# Shaping a minibinder against TsaE

The target is TsaE, a bacterial protein that helps make the tRNA modification threonylcarbamoyladenosine.

Target sequence: MKDLPVTIHFNTLDELEKVSSELFKLGKDTPVWLFEGHMGAGKTTLIKALCKYLGVGSNVHSPTFSLVNEYVAEGNPVYHFDFYRIKDETEALDMGIEEYFDSGAYCFVEWPGKIESLWPAAYLYLNLRADENGMRILEVAKA

Starting minibinder, 70 residues: SEATRRLIALFFALNKIKRAVLKTLIEEKGVSKEEARKRVMEVYERVSAEASGEERQFRLARELLKLLNQ

Predicted structure:
């Protein structure tokens, strides 16, 4: 078993199933996953792959009108948050973010820096970037 | 990179400080859960308006700890 933090490199969509498998091994007891990375780094694409790996049957996309989309994987909820457009951390508190984080369901959170004061005690931290050649570099750490 | 890993470590350390401050305010100083969160959120908002990167993380730690002296 690898000690965290770890670095995972990938550059093709074909690799995402293996990356997902590795991530679920690393974060199996930590349902809240925080996805840092710039616009275009591939966060939503990775989240789509993670949801597919869990068995989500619906289309996965970043929320457009709300802060959260709920999906179902084999009867269990999976929550996908995108805080890019959030105005204020109180908006996240008012939606009940703490209840989502305490639910035991996977919570995949894009732009978590927008709600840093509300991060839970335990989380998986994922930093995704692309280098000059388009290689994806994913750093993973557990709090 | 080393810079990225250092910033990640600072996020982890800061989150532990934040959680300890919240716990102390609520359990030892009798502050309501809602009020304790409000005070912490105000620190994050104020510091984030003026600092970024590692400097932001160090300022957050300092300002959060000051909440215990109110």
């Amino acid at each position: 078993m690898k000690d965290l933090p770890v670095t995972i490199h990938f550059n093709t969509l074909d690799e995402l199933e293996k990356v997902s498998s590795e991530l679920f091994k690393l974060g199996k007891d930590t349902p809240v996953w925080l996805f840092e990375g710039h616009m275009g780094a591939g966060k939503t694409t990775l989240i789509k792959a993670l949801c597919k790996y869990l068995g989500v049957g619906s289309n996965v996309h970043s929320p457009t009108f709300s802060l959260v989309n709920e999906y179902v994987a084999e009867g269990n909820p999976v929550y996908h948050f995108d805080f890019y457009r959030i105005k204020d951390e109180t908006e996240a508190l008012d939606m009940g973010i703490e209840e989502y984080f305490d639910s035991g369901a996977y919570c995949f959170v894009e732009w978590p820096g927008k709600i840093e004061s509300l991060w839970p005690a335990a989380y998986l931290y994922l930093n995704l970037r692309a280098d000059e050649n388009g290689m994806r570099i994913l750093e993973v750490a557990k709090a | 990179s080393e810079a990225t890993r250092r910033l990640i470590a600072l996020f982890f350390a800061l989150n532990k400080i934040k959680r300890a401050v919240l716990k102390t305010l609520i359990e030892e100083k009798g502050v309501s859960k809602e009020e304790a969160r409000k005070r912490v959120m105000e620190v994050y908002e104020r510091v984030s308006a003026e600092a970024s990167g590692e400097e932001r993380q160090f300022r957050l730690a300092r300002e959060l700890l000051k909440l215990l002296n109110q």

Every structure here is computed, so each effect on binding is a prediction rather than a measurement.

The binder's first helix lays I8, F11 and F12 across a largely hydrophobic patch around target Y125, while N15 and K18 hydrogen bond to the target's backbone. From the second helix, R37 pairs with target E98, M41 rests on target E89, T90 and L93, and Y44 lies against target E116 and S117. The third helix supplies R56, which forms a salt bridge with target E116.

Each round mutates the working design, meaning the best so far, beginning with this one.

## Round 1: Position 44

Binder Y44 leans on target E116 and S117. With that acidic side chain nearby, what follows from Y to R at position 44?

The variant is predicted to bind far worse, and no reliable pose emerges. Arginine offers a complementary charge, but that apparently cannot replace the packing of a rigid ring. Y44 stays.

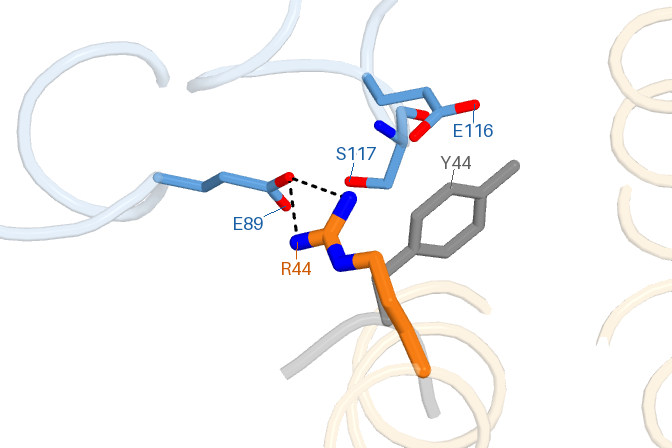
Y to R at position 44, with the old side chain gray, the new one orange, and target E89, E116 and S117 blue. These views use one predicted model apiece and draw its polar contacts as dashes; the description keeps to bonds found in a majority of the models.

## Round 2: Position 56

On the third helix, R56 forms its salt bridge with target E116. How does H serve in place of R at position 56?

This mutation is predicted to impair binding severely, leaving the binder's placement uncertain. Histidine is shorter and mostly neutral, so it probably cannot sustain the ion pair. We keep R56.

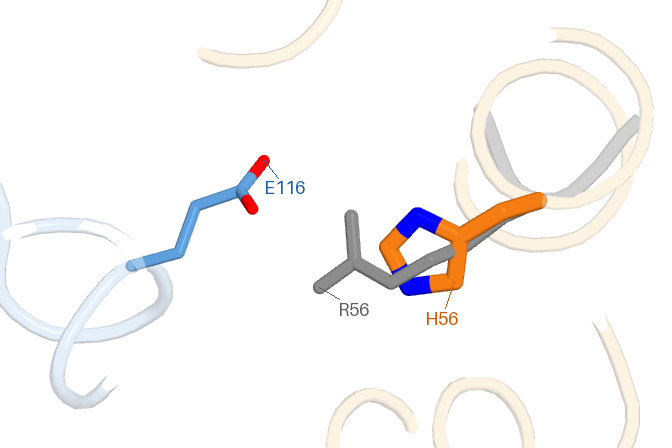
R to H at position 56 beside target E116, with the variant laid onto the earlier pose.

## Round 3: Positions 44 and 56

Binder Y44 and R56 both meet target E116, through packing and charge respectively. What if Y to W at position 44 accompanies R to M at position 56?

We expect a much weaker binder, with no dependable pose, and keep neither mutation. Methionine cannot form the salt bridge and tryptophan may be too bulky, but their effects cannot be separated.

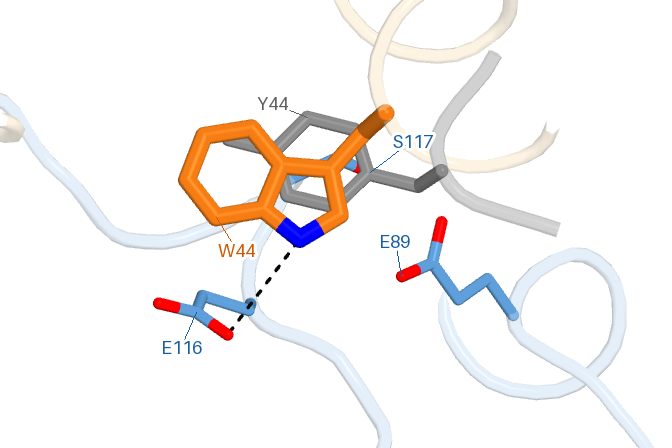
Y to W at position 44, with target E89, E116 and S117.

## Round 4: Positions 11 and 15

In the first helix, F11 nestles among target E116, W119 and Y125, and N15 hydrogen bonds to the backbone of target P120. What do F to V at position 11 and N to I at position 15 do?

Together they are predicted to impair binding greatly, and both are dropped. The model cannot place this variant with confidence. Valine presumably fills less of the aromatic patch, and isoleucine's side chain cannot hydrogen bond; either loss could matter.

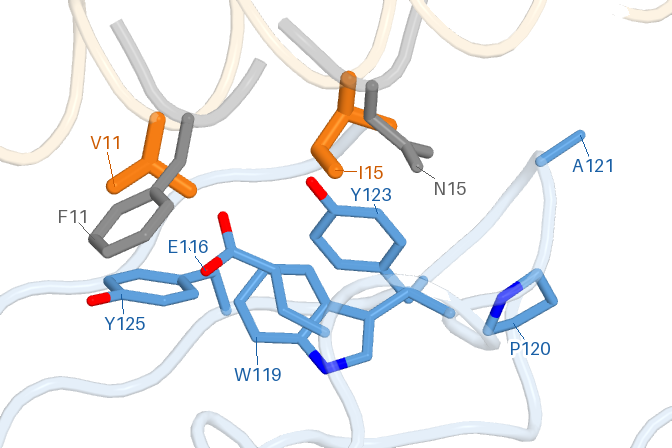
F to V at position 11 and N to I at position 15, with target E116, W119, P120, A121, Y123 and Y125.

## Round 5: Position 44

Return to the binder tyrosine lying against target E116 and S117. What would you expect from Y to E at position 44?

The glutamate version is predicted to bind much worse and has no trustworthy pose. Losing the ring is a likely cause, perhaps compounded by repulsion from target E116. The working design is unchanged.

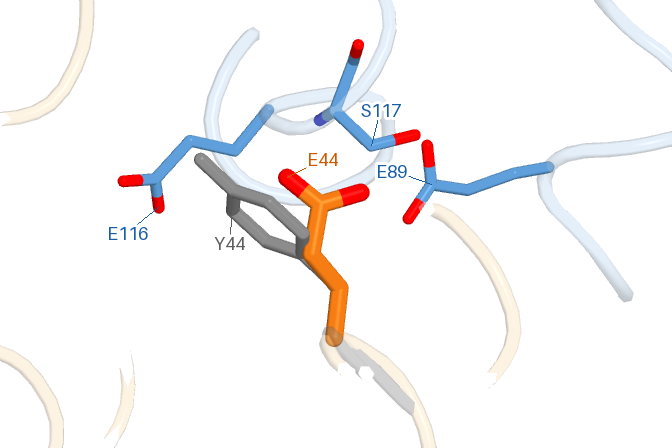
Y to E at position 44, overlaid on the earlier pose near target E89, E116 and S117.

## Round 6: Positions 40 and 60

V40, on the second helix, only grazes target S117, and L60, on the third, just brushes target E116. How much do V to S at position 40 and L to F at position 60 matter?

The pair is expected to make a far weaker binder, without a settled pose, and is set aside. Such marginal contacts do not explain this. One or both mutations may disturb how the binder's own helices fit together.

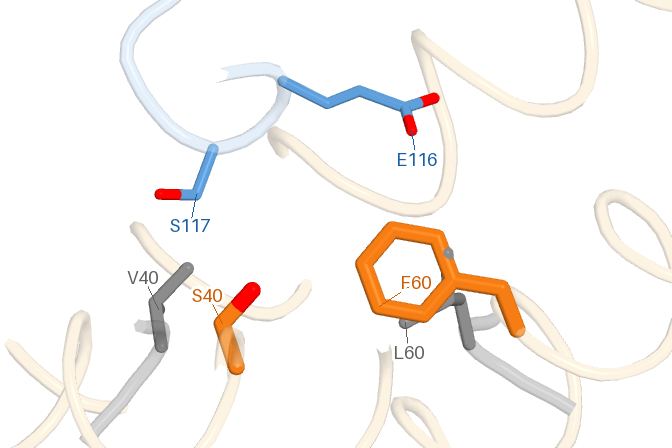
V to S at position 40 and L to F at position 60, with target E116 and S117.

## Round 7: Position 44

Glutamine is polar but uncharged. How does Y to Q at position 44 fare where the binder's ring meets target E116 and S117?

It too is predicted to bind far worse, with no convincing placement, so tyrosine remains. Positive, negative and neutral flexible chains have all fared poorly, suggesting that shape matters more here than charge.

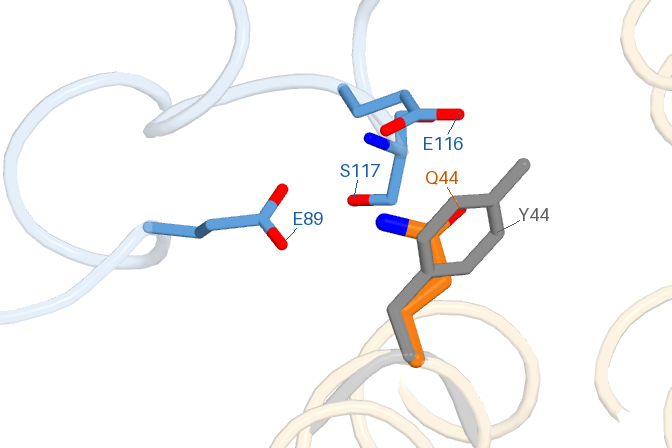
Y to Q at position 44, superimposed on the earlier pose with target E89, E116 and S117.

## Round 8: Position 37

R37, on the second helix, lies against target E98 and forms a salt bridge with it. What comes of R to Y at position 37?

The variant is predicted to bind about as well, and the working design keeps R37. The tyrosine settles against target L93 and L118, while binder K33 takes over the bridge to E98 and binder K18 gains a hydrogen bond to the backbone of target E116. These contacts plausibly offset the lost arginine.

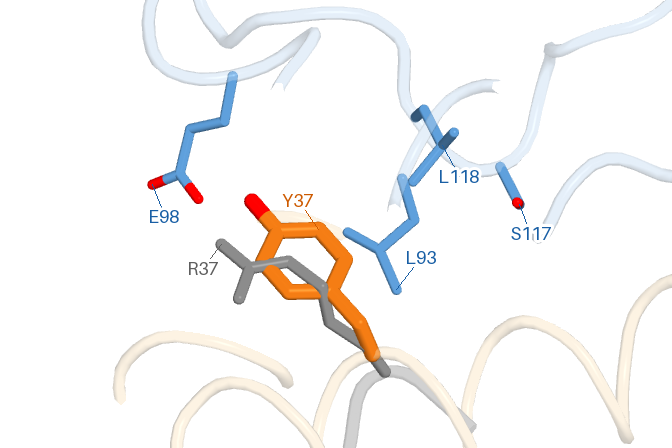
R to Y at position 37, with target L93, E98, S117 and L118.

## Round 9: Position 19

In the first helix, R19 rests on target A121. What happens with R to Q at position 19?

This mutation is predicted to improve binding greatly, and it enters the working design. Q19 still touches A121 and adds a hydrogen bond to the backbone of target W119. A shorter, neutral amide seems well suited to this loop, where arginine had no salt bridge. Binder K18 also bonds to the backbone of target E116, though that contact brought no net gain in round 8.

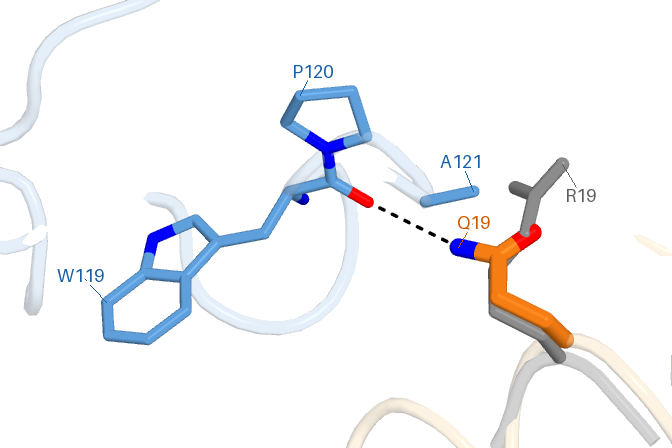
R to Q at position 19, with target W119, P120 and A121.

## Round 10: Positions 11 and 18

Binder F11 sits among target E116, W119 and Y125, while binder K18 bonds to the backbone of target E116, S117 and W119. Where do F to E at position 11 and K to N at position 18 take us?

The result is expected to be a much weaker binder, its pose unresolved, and we retain neither mutation. Glutamate would bring negative charge beside target E116, and asparagine may be too short for lysine's backbone partners. Either could be responsible.

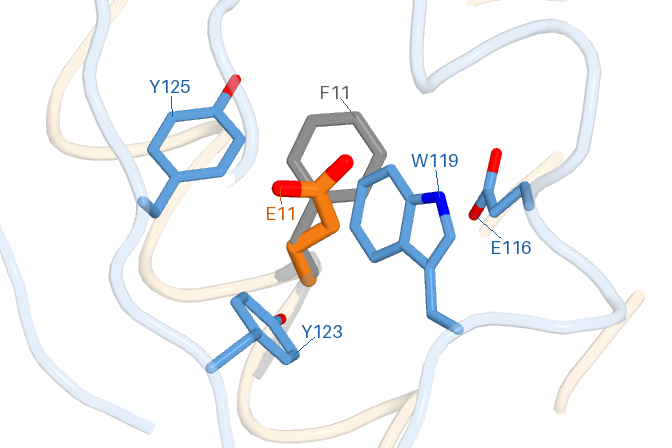
F to E at position 11, laid onto the earlier pose with target E116, W119, Y123 and Y125.

## Round 11: Position 14

L14, in the first helix, makes only glancing contact with target E116. What is the effect of L to V at position 14?

The variant is predicted to bind better and becomes the working design. V14 has no persistent contact with the target, and binder T4 loses its contact with target E139, so the contacts offer no explanation. Perhaps the smaller side chain lets its neighbours settle more comfortably.

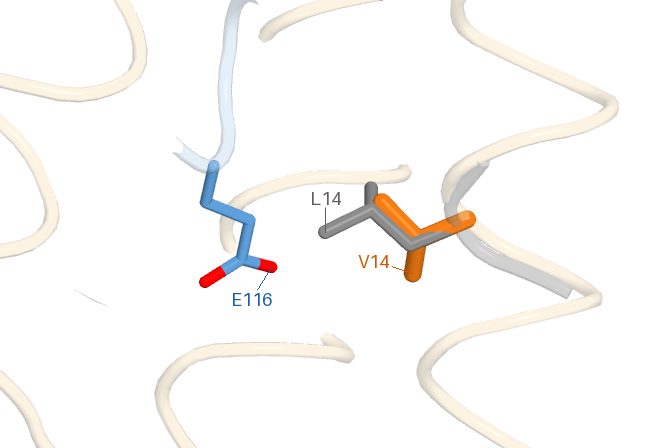
L to V at position 14, beside target E116.

## Round 12: Positions 11 and 18

Binder F11 still contacts target E116, W119 and Y125, and binder K18 holds the nearby target backbone. What about F to V at position 11 with K to W at position 18?

The combination is predicted to impair binding sharply and is not carried forward. The binder adopts a different pose, with V11 against target A143 and W18 against target L4 and K142. The original arrangement probably depends on F11, K18 or both.

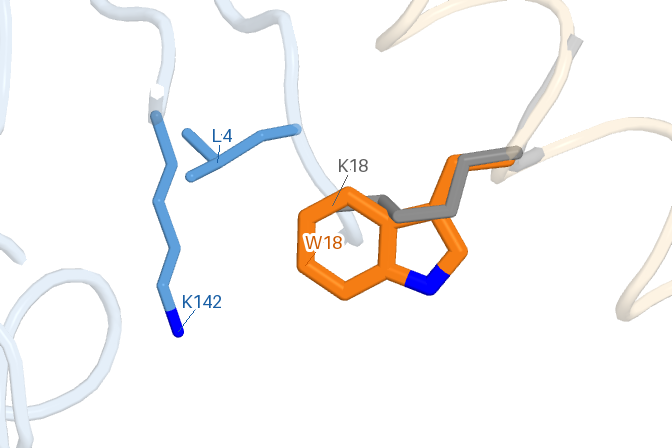
K to W at position 18 near target L4 and K142, with the earlier binder laid onto the variant's pose.

## Round 13: Position 44

Histidine has a smaller aromatic ring than the binder tyrosine covering target E116 and S117. How does Y to H at position 44 compare?

It is predicted to bind worse, so Y44 stays. H44 does touch the same target residues, and the setback is milder than with the flexible replacements. A flat ring seems to preserve the arrangement, with tyrosine's larger surface fitting better.

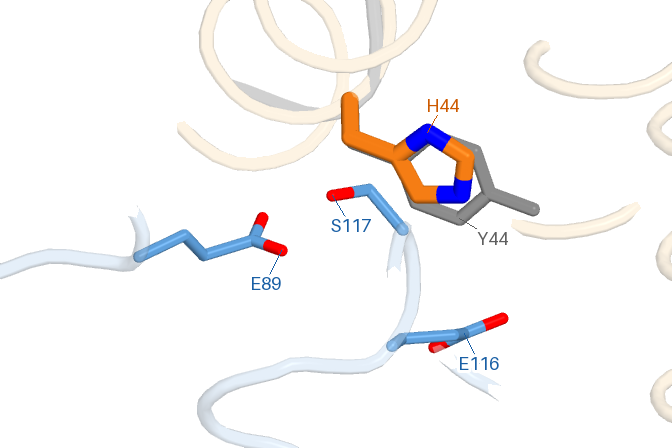
Y to H at position 44, with target E89, E116 and S117.

## Round 14: Position 8

In the working design, I8 on the first helix sits against target Y125. What does I to M at position 8 bring?

Predicted binding is essentially unchanged, and I8 is retained. Methionine reaches target E139, V140 and A141 as well as Y125, and binder T4 now touches target N127 and E139. The cost of ordering a flexible side chain may cancel the benefit of wider contact.

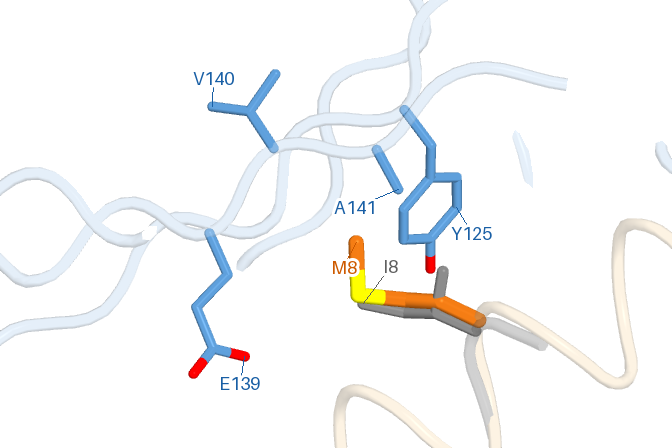
I to M at position 8, with target Y125, E139, V140 and A141.

## Round 15: Positions 12 and 15

Binder F12 spreads over target strand residues Y123, Y125, A141, K142 and A143. Binder N15 bonds to the backbone of target P120 and touches target Y123. What results from F to I at position 12 with N to T at position 15?

This variant is expected to be a stronger binder, and both mutations join the working design. I12 contacts only target Y123 and A143, while T15 lies against target A121 and Y123 and hydrogen bonds to the latter. The compact, branched side chains may fit more snugly around Y123, although neither can be credited alone.

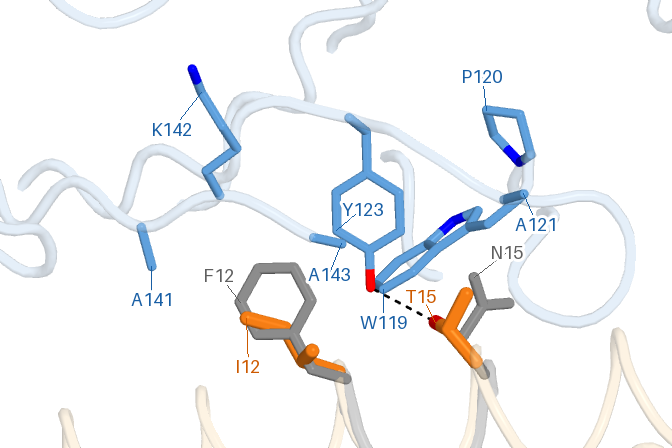
F to I at position 12 and N to T at position 15, with target residues including P120, A121, Y123 and A143.

## Round 16: Positions 12 and 44

Binder I12 touches target Y123 and A143, and binder Y44 covers target E116 and S117. What do you expect from I to V at position 12 with Y to Q at position 44?

The variant is predicted to bind far worse and cannot be reliably positioned, so neither mutation is kept. Q44 alone caused a large setback in round 7 and could account for this one, leaving valine's effect unknown.

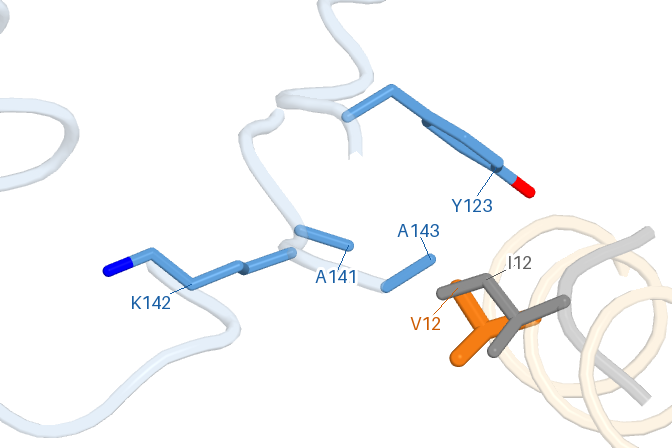
I to V at position 12, with target Y123, A141, K142 and A143.

## What TsaE wants from a binder

The best design overall comes from round 15 and is predicted to bind far better than the start. It carries F to I at position 12, L to V at position 14, N to T at position 15 and R to Q at position 19.

Final sequence: SEATRRLIALFIAVTKIKQAVLKTLIEEKGVSKEEARKRVMEVYERVSAEASGEERQFRLARELLKLLNQ

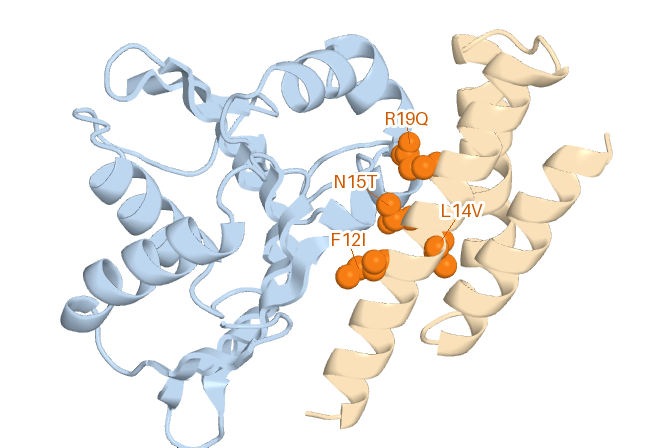
The final complex, with the target pale blue, the binder pale orange, and side chains that differ from the start as orange spheres.

Along the binder's first helix, the predictions favor hydrophobic packing beside hydrogen bonds to the target's backbone. Position 8 accepts isoleucine or methionine against target Y125. The compact pair I12 and T15 suits target Y123, and valine is preferred to leucine at position 14. A neutral amide at position 19, reaching the backbone of target W119, gives the clearest predicted gain. The binder's aromatic F11 and long, positive K18 appear worth preserving, though they were changed only in paired mutations.

On the other helices, the predictions favor tyrosine at position 44 and arginine at position 56, both meeting target E116. Position 37 accepts arginine paired with target E98, or tyrosine against the nearby target leucines. Binder M41 also lines the interface but is untested.

The models argue against flexible polar or charged replacements for binder Y44, against losing the salt bridge from binder R56, and against assuming that residues with little target contact, such as binder V40 and L60, can be changed freely.